How can a small helical protein engage a surface that mixes greasy side chains with negative charge? That is the problem at this site on ribosome maturation factor RimM from Chloroflexota, where strands and their connecting loops display hydrophobic residues alongside glutamates and aspartates.

Target sequence: MASFNPLVRSRNTDDTQLKKVSVAVVVGTWGVKGHVKVKRFGSSSEIFNPGSIVSHNKGDLIVQNARSTRSQNNDILIVKFESIDSIEKAEALKGLDLKILQSALKDLPEWNYYHYELIGLKVFSVEGEDIGILKKIIETGANDVYVVISDVGDEVLYPAIKEVILEVNIDSQFLIVEPQNII

Starting 70-residue minibinder: SKMKRGMGKWAARRARELLEMAKRGDVEEAERKFRALEKFALRNLGMEFPKEAEKYSIEKQIELFLEFLQ

Structure prediction before any mutation:
């Protein structure tokens, strides 16, 4: 079964279960009670659900709550971590890379690959034909659309659904599609 | 290469899925998809699946394919 979980990208070839993956960076503080602004690197909201554990280079933090900002380009969240209850403690987190265990993300069904990780992957058919390079992802109200450009410049579109996207392998830099009779 | 090793891992996982499909009785679909996988392996892994194996059931062919990937 194909998986879109970016933390699974090396599990088939790597027995290291303690590997951590960057999911956000702390970019500032908010207010005076210890909230921080984080810039997330993916679209999954479940990473910052209450009770989730995130790590940084000096330890672990437990999410108390998180909310989106009102901004137009909303990869910024306002997050409160347990035990971070003052602006001084929040300032100490500024600039830190926030990570989670790869195994903790494997069961998040709405966790999609980061678009920047997918751009540039070589795309092959299930018969092993080189289709081209994933150049662009179009976000829709339904499924995303992968735009693949061949070496001669032809454009091929694939819906990002499990029946079509059979494998995404970030570590090995390839993606496998099963072509459908699609428009 | 790293890409080739990743493709080999995918090919093995795909073959196991097709074996399960054949065991459930979806033999025609499993065979159709296995022919595609055979082409994939030849093109990207350099693995030529012997034509002599086609005399066996699709389940046996897939089992042999998995052995050849090792």
């Amino acid at each position: 079964m194909a998986s879109f979980n970016p933390l699974v990208r090396s599990r088939n070839t790597d027995d290291t279960q303690l590997k951590k993956v960057s999911v956000a960076v702390v970019v500032g503080t908010w207010g005076v009670k210890g909230h921080v602004k984080v810039k997330r690197f993916g679209s999954s909201s479940e990473i910052f659900n209450p009770g989730s554990i995130v790590s940084h280079n000096k330890g672990d933090l437990i999410v108390q709550n998180a909310r989106s900002t009102r901004s137009q380009n909303n990869d910024i969240l306002i997050v409160k971590f347990e035990s971070i209850d003052s602006i001084e403690k929040a300032e100490a987190l500024k600039g830190l890379d926030l990570k989670i265990l790869q195994s903790a993300l494997k069961d998040l069904p709405e966790w999609n690959y980061y678009h920047y990780e997918l751009i540039g992957l070589k795309v092959f058919s299930v018969e092993g034909e080189d289709i081209g390079i994933l150049k662009k992802i179009i976000e829709t109200g339904a499924n995303d659309v992968y735009v693949v450009i061949s070496d001669v410049g032809d454009e091929v579109l694939y819906p990002a659904i499990k029946e079509v996207i059979l494998e995404v392998n970030i570590d090995s830099q390839f993606l496998i599609v099963e072509p459908q009779n699609i428009i | 290469s790293k890409m080739k090793r990743g493709m080999g891992k995918w090919a093995a996982r795909r073959a196991r899925e097709l074996l399960e499909m054949a065991k459930r009785g979806d033999v025609e679909e499993a065979e159709r998809k296995f022919r595609a996988l055979e082409k994939f392996a030849l093109r990207n892994l350099g693995m030529e699946f012997p034509k002599e194996a086609e005399k066996y059931s699709i389940e046996k062919q897939i089992e042999l394919f998995l052995e050849f990937l090792q």

Every structure here is computed, and each effect on binding is a judgment drawn from how a structure prediction model scores the interface, not a measurement.

At the start, binder helix 1 lies against the target's F124, E167, F174 and I176, while helix 2 meets the target loop from V126 to E129. Each trial makes substitutions in the best binder so far, called the parent, and is compared with it.

## Trial 1

What happens when M7K is combined with K33F?

Prediction: The variant is far inferior by the score and is discarded. In the parent, M7 rests against target F124 and F174, while K33 only grazes target E178. The variant cannot be placed reliably. A charged lysine probably suits that aromatic surface poorly, although K33F may share the blame.

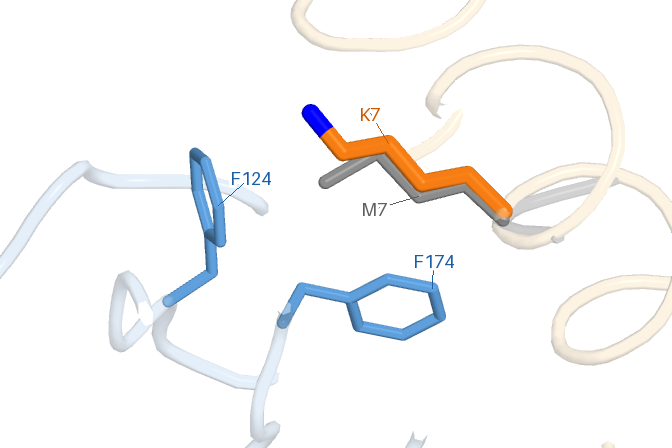
M7K is overlaid on the parent's pose, with the old side chain gray, the new one orange, and target F124 and F174 blue. Each close-up shows one of several predicted models, with close polar atoms joined by dashes; the text counts only contacts that most of the models share.

## Trial 2

How does the binder fare with K9Q and R13Y?

Prediction: It is about level with the parent by the score, and the parent is retained. Position 9 has no lasting target contact before or after. R13 forms a salt bridge with target E167, which tyrosine does not replace with any steady contact. That bridge therefore appears dispensable here.

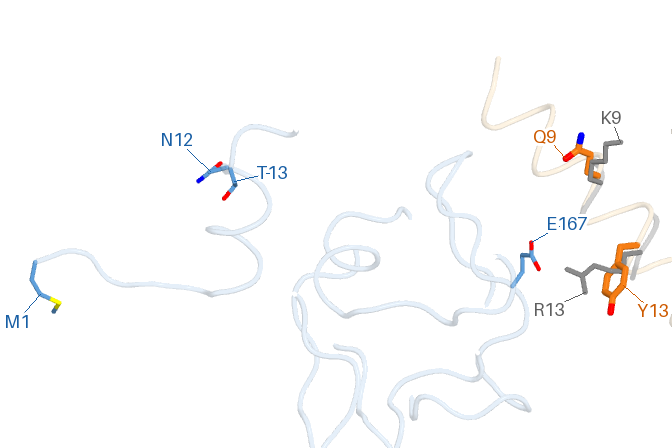
R13Y and K9Q are shown with target M1, N12, T13 and E167.

## Trial 3

What do A12I, E20A and N44R do together?

Prediction: The result is superior by the score, and all three carry forward. Positions 12 and 20 make no steady target contact in either design. R44, like the asparagine before it, lies against target F124 and hydrogen-bonds to the backbone of target G128. Positive charge may suit this acidic neighborhood, but the contacts do not explain the gain.

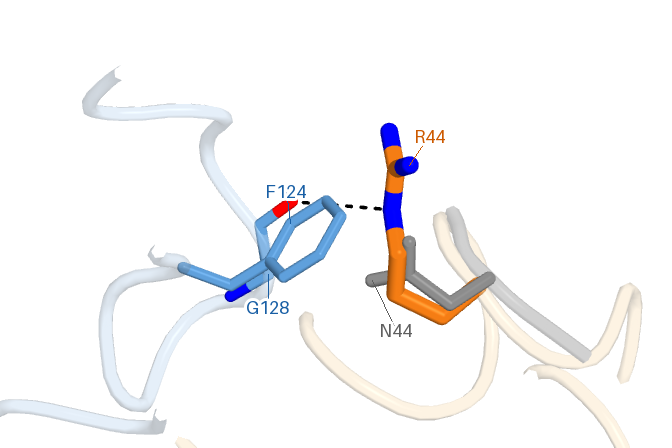
N44R is shown beside target F124 and G128.

## Trial 4

How does a variant with W10N and A36Y compare?

Prediction: By the score it is far inferior, so the parent stays. W10 covers target E167 and I176, and A36 sits against target V126; after substitution, no dependable arrangement emerges. Asparagine offers much less nonpolar surface than tryptophan, and tyrosine may crowd a space that fits alanine. Either could account for the loss.

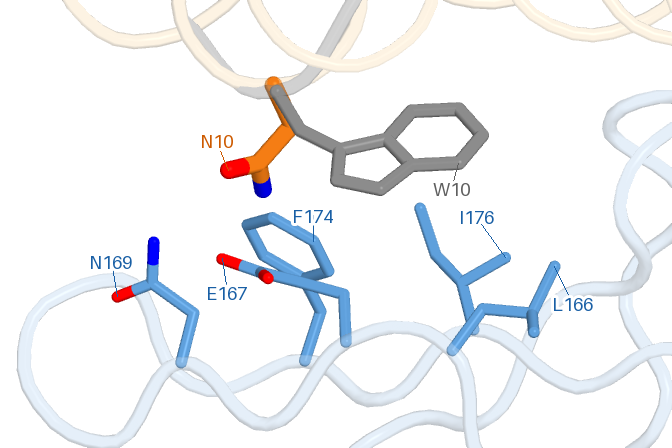
W10N is overlaid on the parent's pose near target L166, E167, F174 and I176.

## Trial 5

What follows from R14Q with F40M?

Prediction: This pair is far inferior by the score and is dropped. The parent's R14 only brushes target L166 and E178. F40, however, contacts target V126, E127, G128 and I176, and its backbone hydrogen-bonds to that of E127. The variant's placement is uncertain. Losing the ring is the likelier cause, though it is not tested alone.

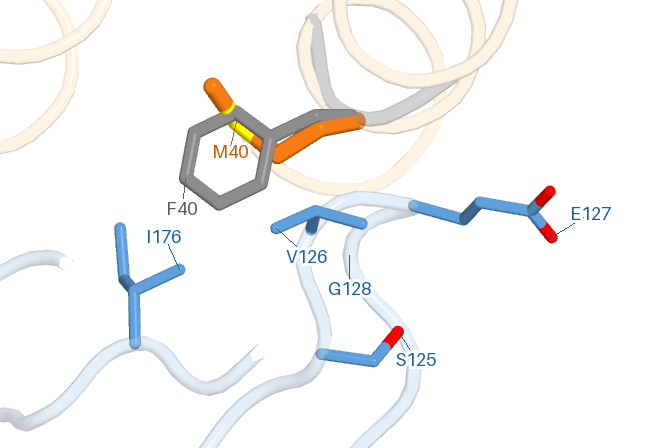
F40M is overlaid on the parent's pose beside target V126, E127, G128 and I176.

## Trial 6

What is the effect of G6A and E38V?

Prediction: Superior by the score, this variant becomes the parent. G6 hardly reaches target N169, S172 and F174, whereas alanine settles against F174. Position 38 has no steady target contact either way. Elsewhere, R14 gains a salt bridge to target E178 and R44 gains packing against target G128, while K2 loses its backbone hydrogen bond to target S172 and M3 leaves target K122. Alanine plausibly fills a small gap and steadies the helix, but E38V may also contribute.

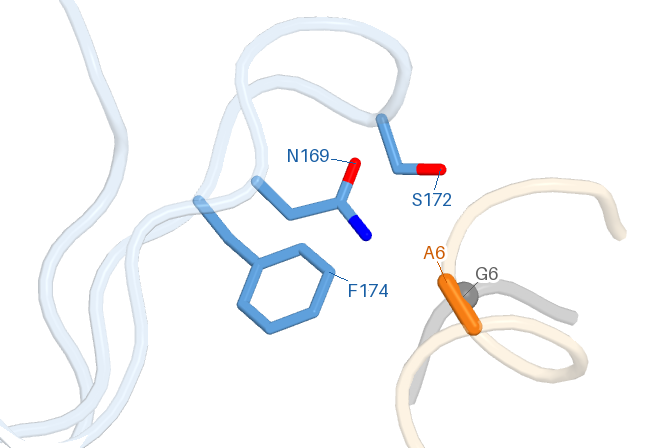
G6A is shown with target N169, S172 and F174.

## Trial 7

Where do A6E and F40M leave the design?

Prediction: They leave it far inferior by the score, and neither is kept. E6 retains alanine's contact with target F174, adds target S172 and hydrogen-bonds to target N169. M40 preserves phenylalanine's loop contacts and backbone hydrogen bond but no longer reaches target I176. That lost packing, or an added carboxylate near an acidic surface, may outweigh the new hydrogen bond.

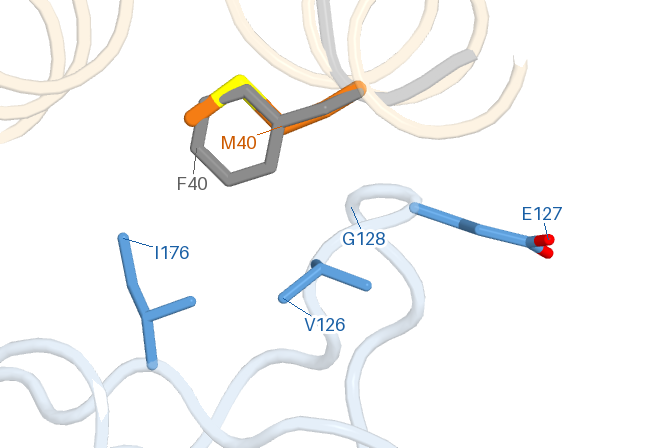
F40M is shown near target V126, E127, G128 and I176, with the parent overlaid on the new pose.

## Trial 8

How does helix 2 respond to A36P, K39R and R44Y?

Prediction: The design is far inferior by the score, and the parent stands. In the parent, A36 touches target V126 and E127, K39 forms a salt bridge with that glutamate, and R44 engages target F124 and G128. The variant has no trustworthy pose. Proline may distort the helix that presents these residues, though the other substitutions could also matter.

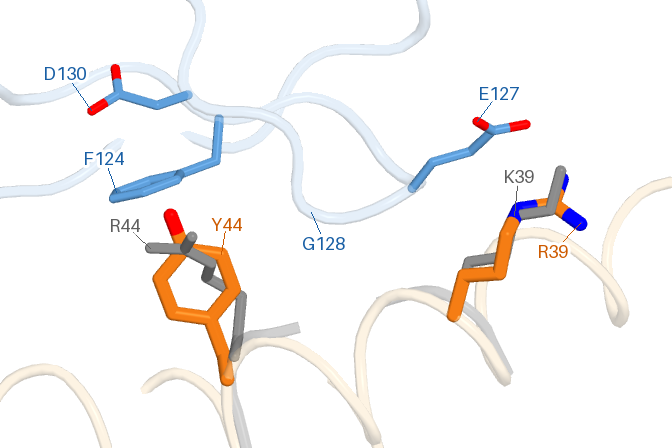
R44Y and K39R are overlaid on the parent's pose near target F124, E127, G128 and D130.

## Trial 9

What comes of pairing A6T with F40P?

Prediction: The pairing proves far inferior by the score and is set aside. A6 normally meets target F174, and F40 spans the target loop and I176, but the new complex cannot be modelled with confidence. Proline removes both the aromatic ring and a backbone amide hydrogen, and branched threonine favors helices less than alanine does. Packing and helix shape may both suffer.

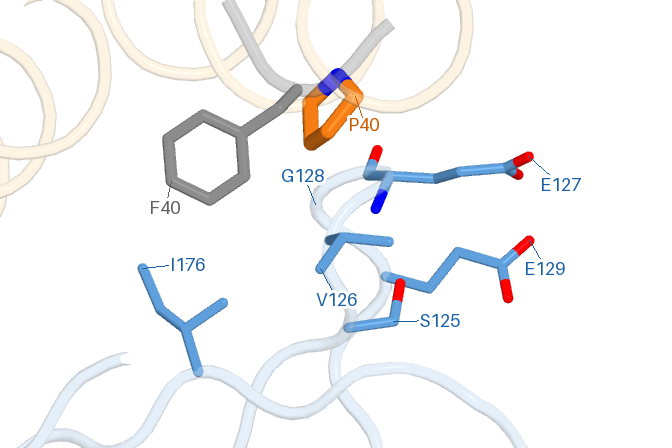
F40P is overlaid on the parent's pose beside target S125 through E129 and I176.

## Trial 10

How do L37F, F40L and R44F perform?

Prediction: Together they are far inferior by the score, leaving the parent in place. L37 only skims target V126, while F40 and R44 both pack against the target loop and hydrogen-bond to it. The variant's contacts are uncertain. Leucine is smaller than the ring it replaces, and F44 has no side-chain hydrogen-bond donor, suggesting that hydrophobicity alone is insufficient here.

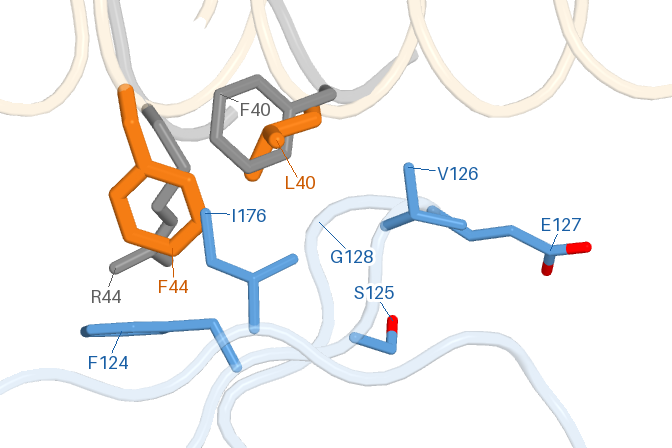
F40L and R44F are shown with target F124 through G128 and I176.

## Trial 11

What results from L37R, F40H and R43K?

Prediction: Far inferior by the score, the variant is rejected. The parent's R43 forms salt bridges with target E127 and E129 and hydrogen-bonds to the E127 backbone, beside the surface covered by F40. No convincing pose remains after substitution. Lysine may not reproduce arginine's network, histidine is more polar than phenylalanine, and R37 adds charge near target V126; their effects cannot be separated.

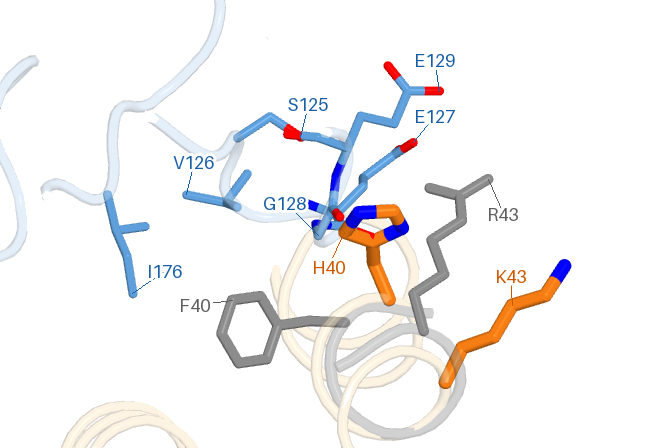
F40H and R43K are overlaid on the parent's pose near target S125 through E129 and I176.

## Trial 12

What difference do M7I and K39R make?

Prediction: They make the design inferior by the score and are not adopted. I7 touches target F124 and F174, as methionine does. R39 keeps the salt bridge to target E127 but loses lysine's packing against it, and binder R43 loses its bridge to target E129. Even substitutions that preserve chemical character may disturb a neighbor's fit.

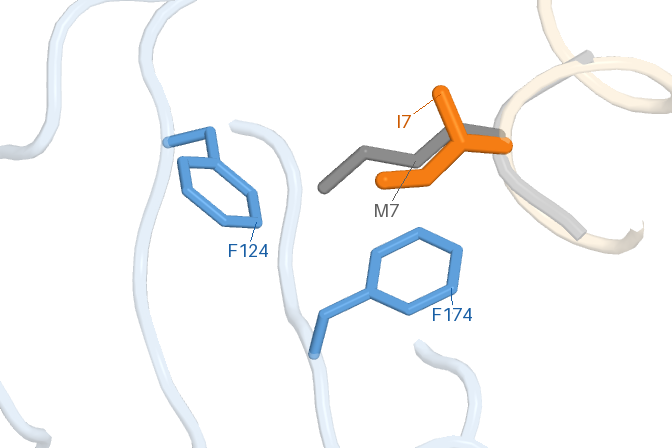
M7I is shown against target F124 and F174.

## Trial 13

How does the combination of K2R, R14I and R32Y rank?

Prediction: It ranks far inferior by the score, so the parent continues. K2 scarcely touches target S172, whereas R2 hydrogen-bonds to the backbone of target D171. However, I14 loses the salt bridge to target E178, and Y32 loses arginine's faint contact with the same glutamate. Removing positive charge near E178 may cost more than the new bond provides.

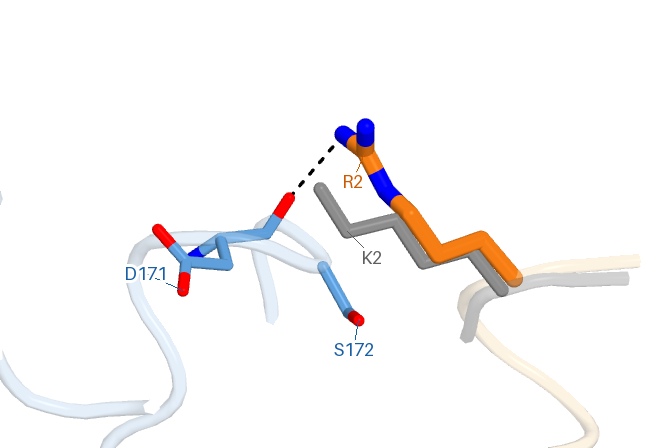
K2R is shown beside target D171 and S172.

## Trial 14

What happens with A6G and R14F?

Prediction: The outcome is far inferior by the score, and both are discarded. They remove the methyl group that meets target F174 and the charge that pairs with target E178, and no reliable placement is found. An earlier parent accommodates G6, so R14F probably contributes to this loss of a defined pose.

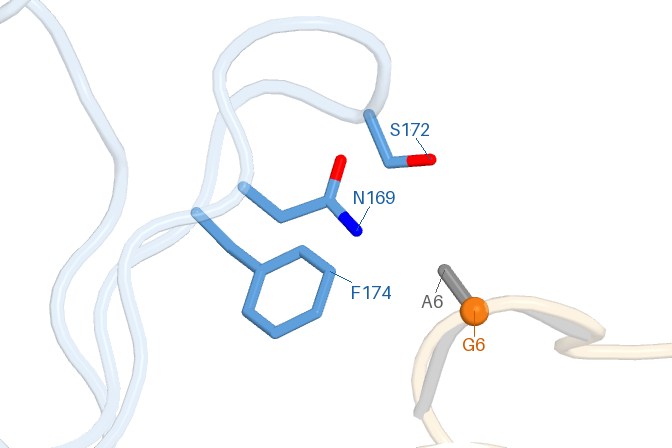
A6G is overlaid on the parent's pose near target N169, S172 and F174.

## Trial 15

How does the binder fare with M3T and F40H?

Prediction: It is far inferior by the score, and the parent is unchanged. M3 lies across target F124 and F174, while F40 covers the target loop and I176. The variant's position is unresolved. Smaller, more polar side chains probably cover these surfaces less well, but neither substitution is isolated.

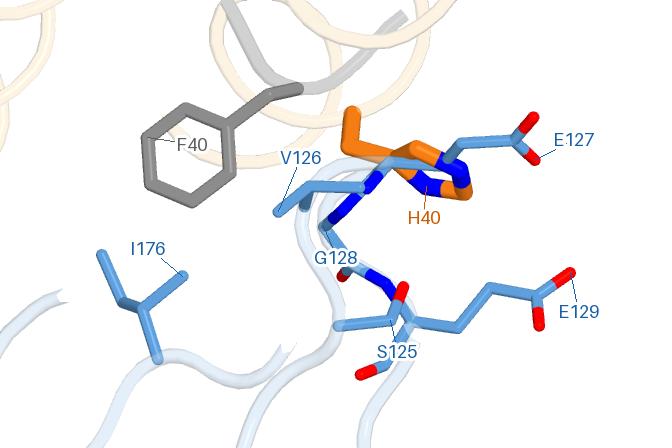
F40H is overlaid on the parent's pose beside target S125 through E129 and I176.

## Trial 16

What do M3I, A6G and K39R produce?

Prediction: They produce a design far inferior by the score, which is dropped. I3 keeps methionine's contacts with target F124 and F174, but G6 only grazes the ring that alanine packs against. R39 still touches target E127, yet both it and binder R43 lack the parent's salt bridges to that residue. K2 regains its backbone hydrogen bond to target S172, apparently too little to offset the losses.

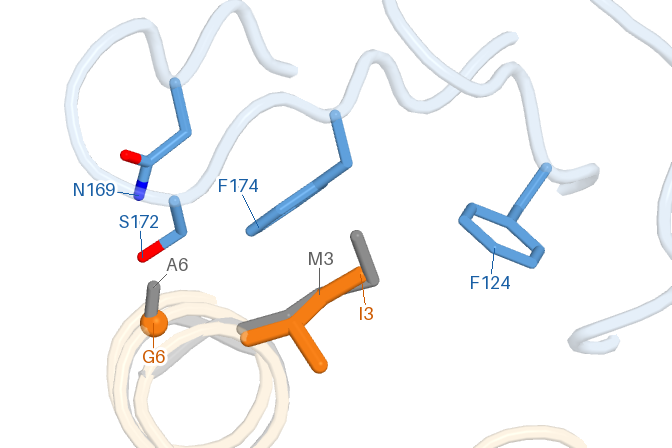
M3I and A6G are shown near target F124, N169, S172 and F174, with the parent overlaid on the new pose.

## Trial 17

What is the effect of A36R with F40Y?

Prediction: By the score the variant is far inferior, and it goes no further. A36 and F40 both fit against target V126 and E127 in the parent; their replacements yield no credible pose. Arginine's bulk or tyrosine's hydroxyl may be hard to accommodate, even with a glutamate nearby.

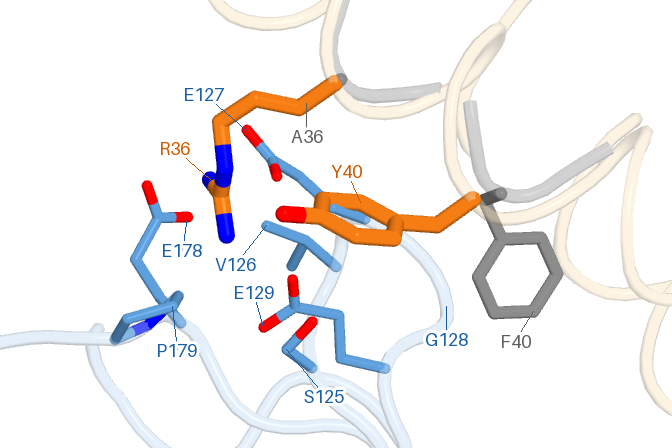
F40Y and A36R are overlaid on the parent's pose near target S125 through E129, E178 and P179.

## Trial 18

How does a variant with G8L, L42A and K60R compare?

Prediction: It is superior by the score, and all three substitutions are kept. None of these positions steadily contacts the target before or after, although binder M3 gains contact with target S172. Replacing glycine may stabilize helix 1, but the contacts do not establish why the design improves.

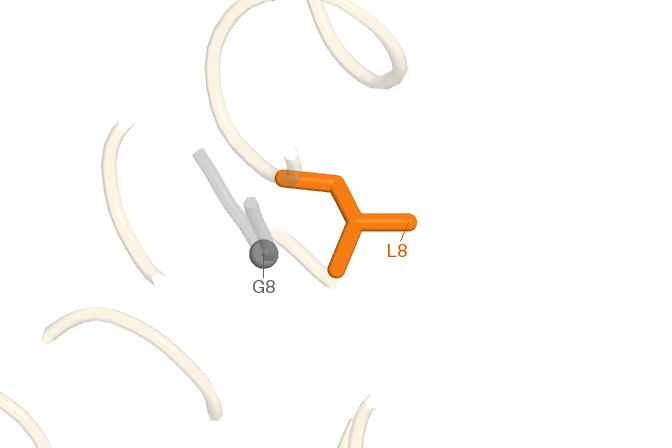
G8L is shown with no target residue close enough to draw.

## What the predictions favor

The best design comes from trial 18 and is far superior to the start by the score, with a confidently predicted interface. It carries G6A, G8L, A12I, E20A, E38V, L42A, N44R and K60R.

Final sequence: SKMKRAMLKWAIRRARELLAMAKRGDVEEAERKFRALVKFAARRLGMEFPKEAEKYSIERQIELFLEFLQ

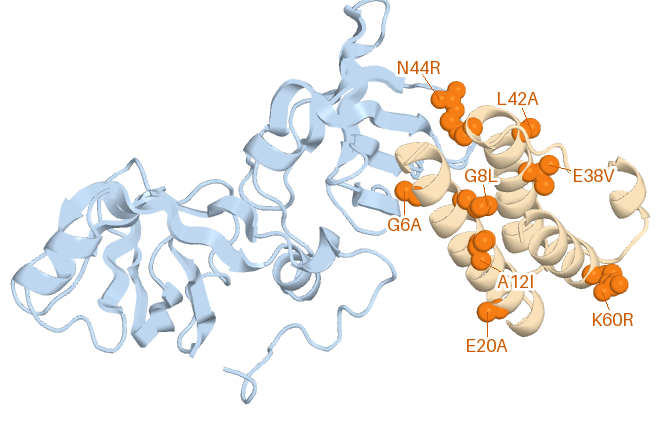
The final complex shows the target in pale blue and the binder in pale orange, with side chains that differ from the start as orange spheres.

The predictions favor a closely fitted hydrophobic center bordered by positive charge. On binder helix 1, that means methionines at 3 and 7 over target F124 and F174, a small alanine at 6 against F174, and a broad tryptophan at 10 over target L166, E167 and I176. On helix 2, it means alanine at 36 and phenylalanine at 40 against the target loop. Every variant replacing F40 is far inferior by the score, although each also carries another substitution.

Around this center, the favored design pairs binder R14 with target E178, K39 with target E127, and R43 with target E127 and E129, while R44 hydrogen-bonds to the backbone of target G128. The R13 bridge seems less important. Each improvement includes substitutions outside the interface, so those positions are worth exploring too.

For predicted binding, the changes to avoid are polar or charged residues in the hydrophobic center, proline in helix 2, bulk at position 36, a return to glycine at 6, and substitutions that disturb the salt bridges to target E127, E129 and E178.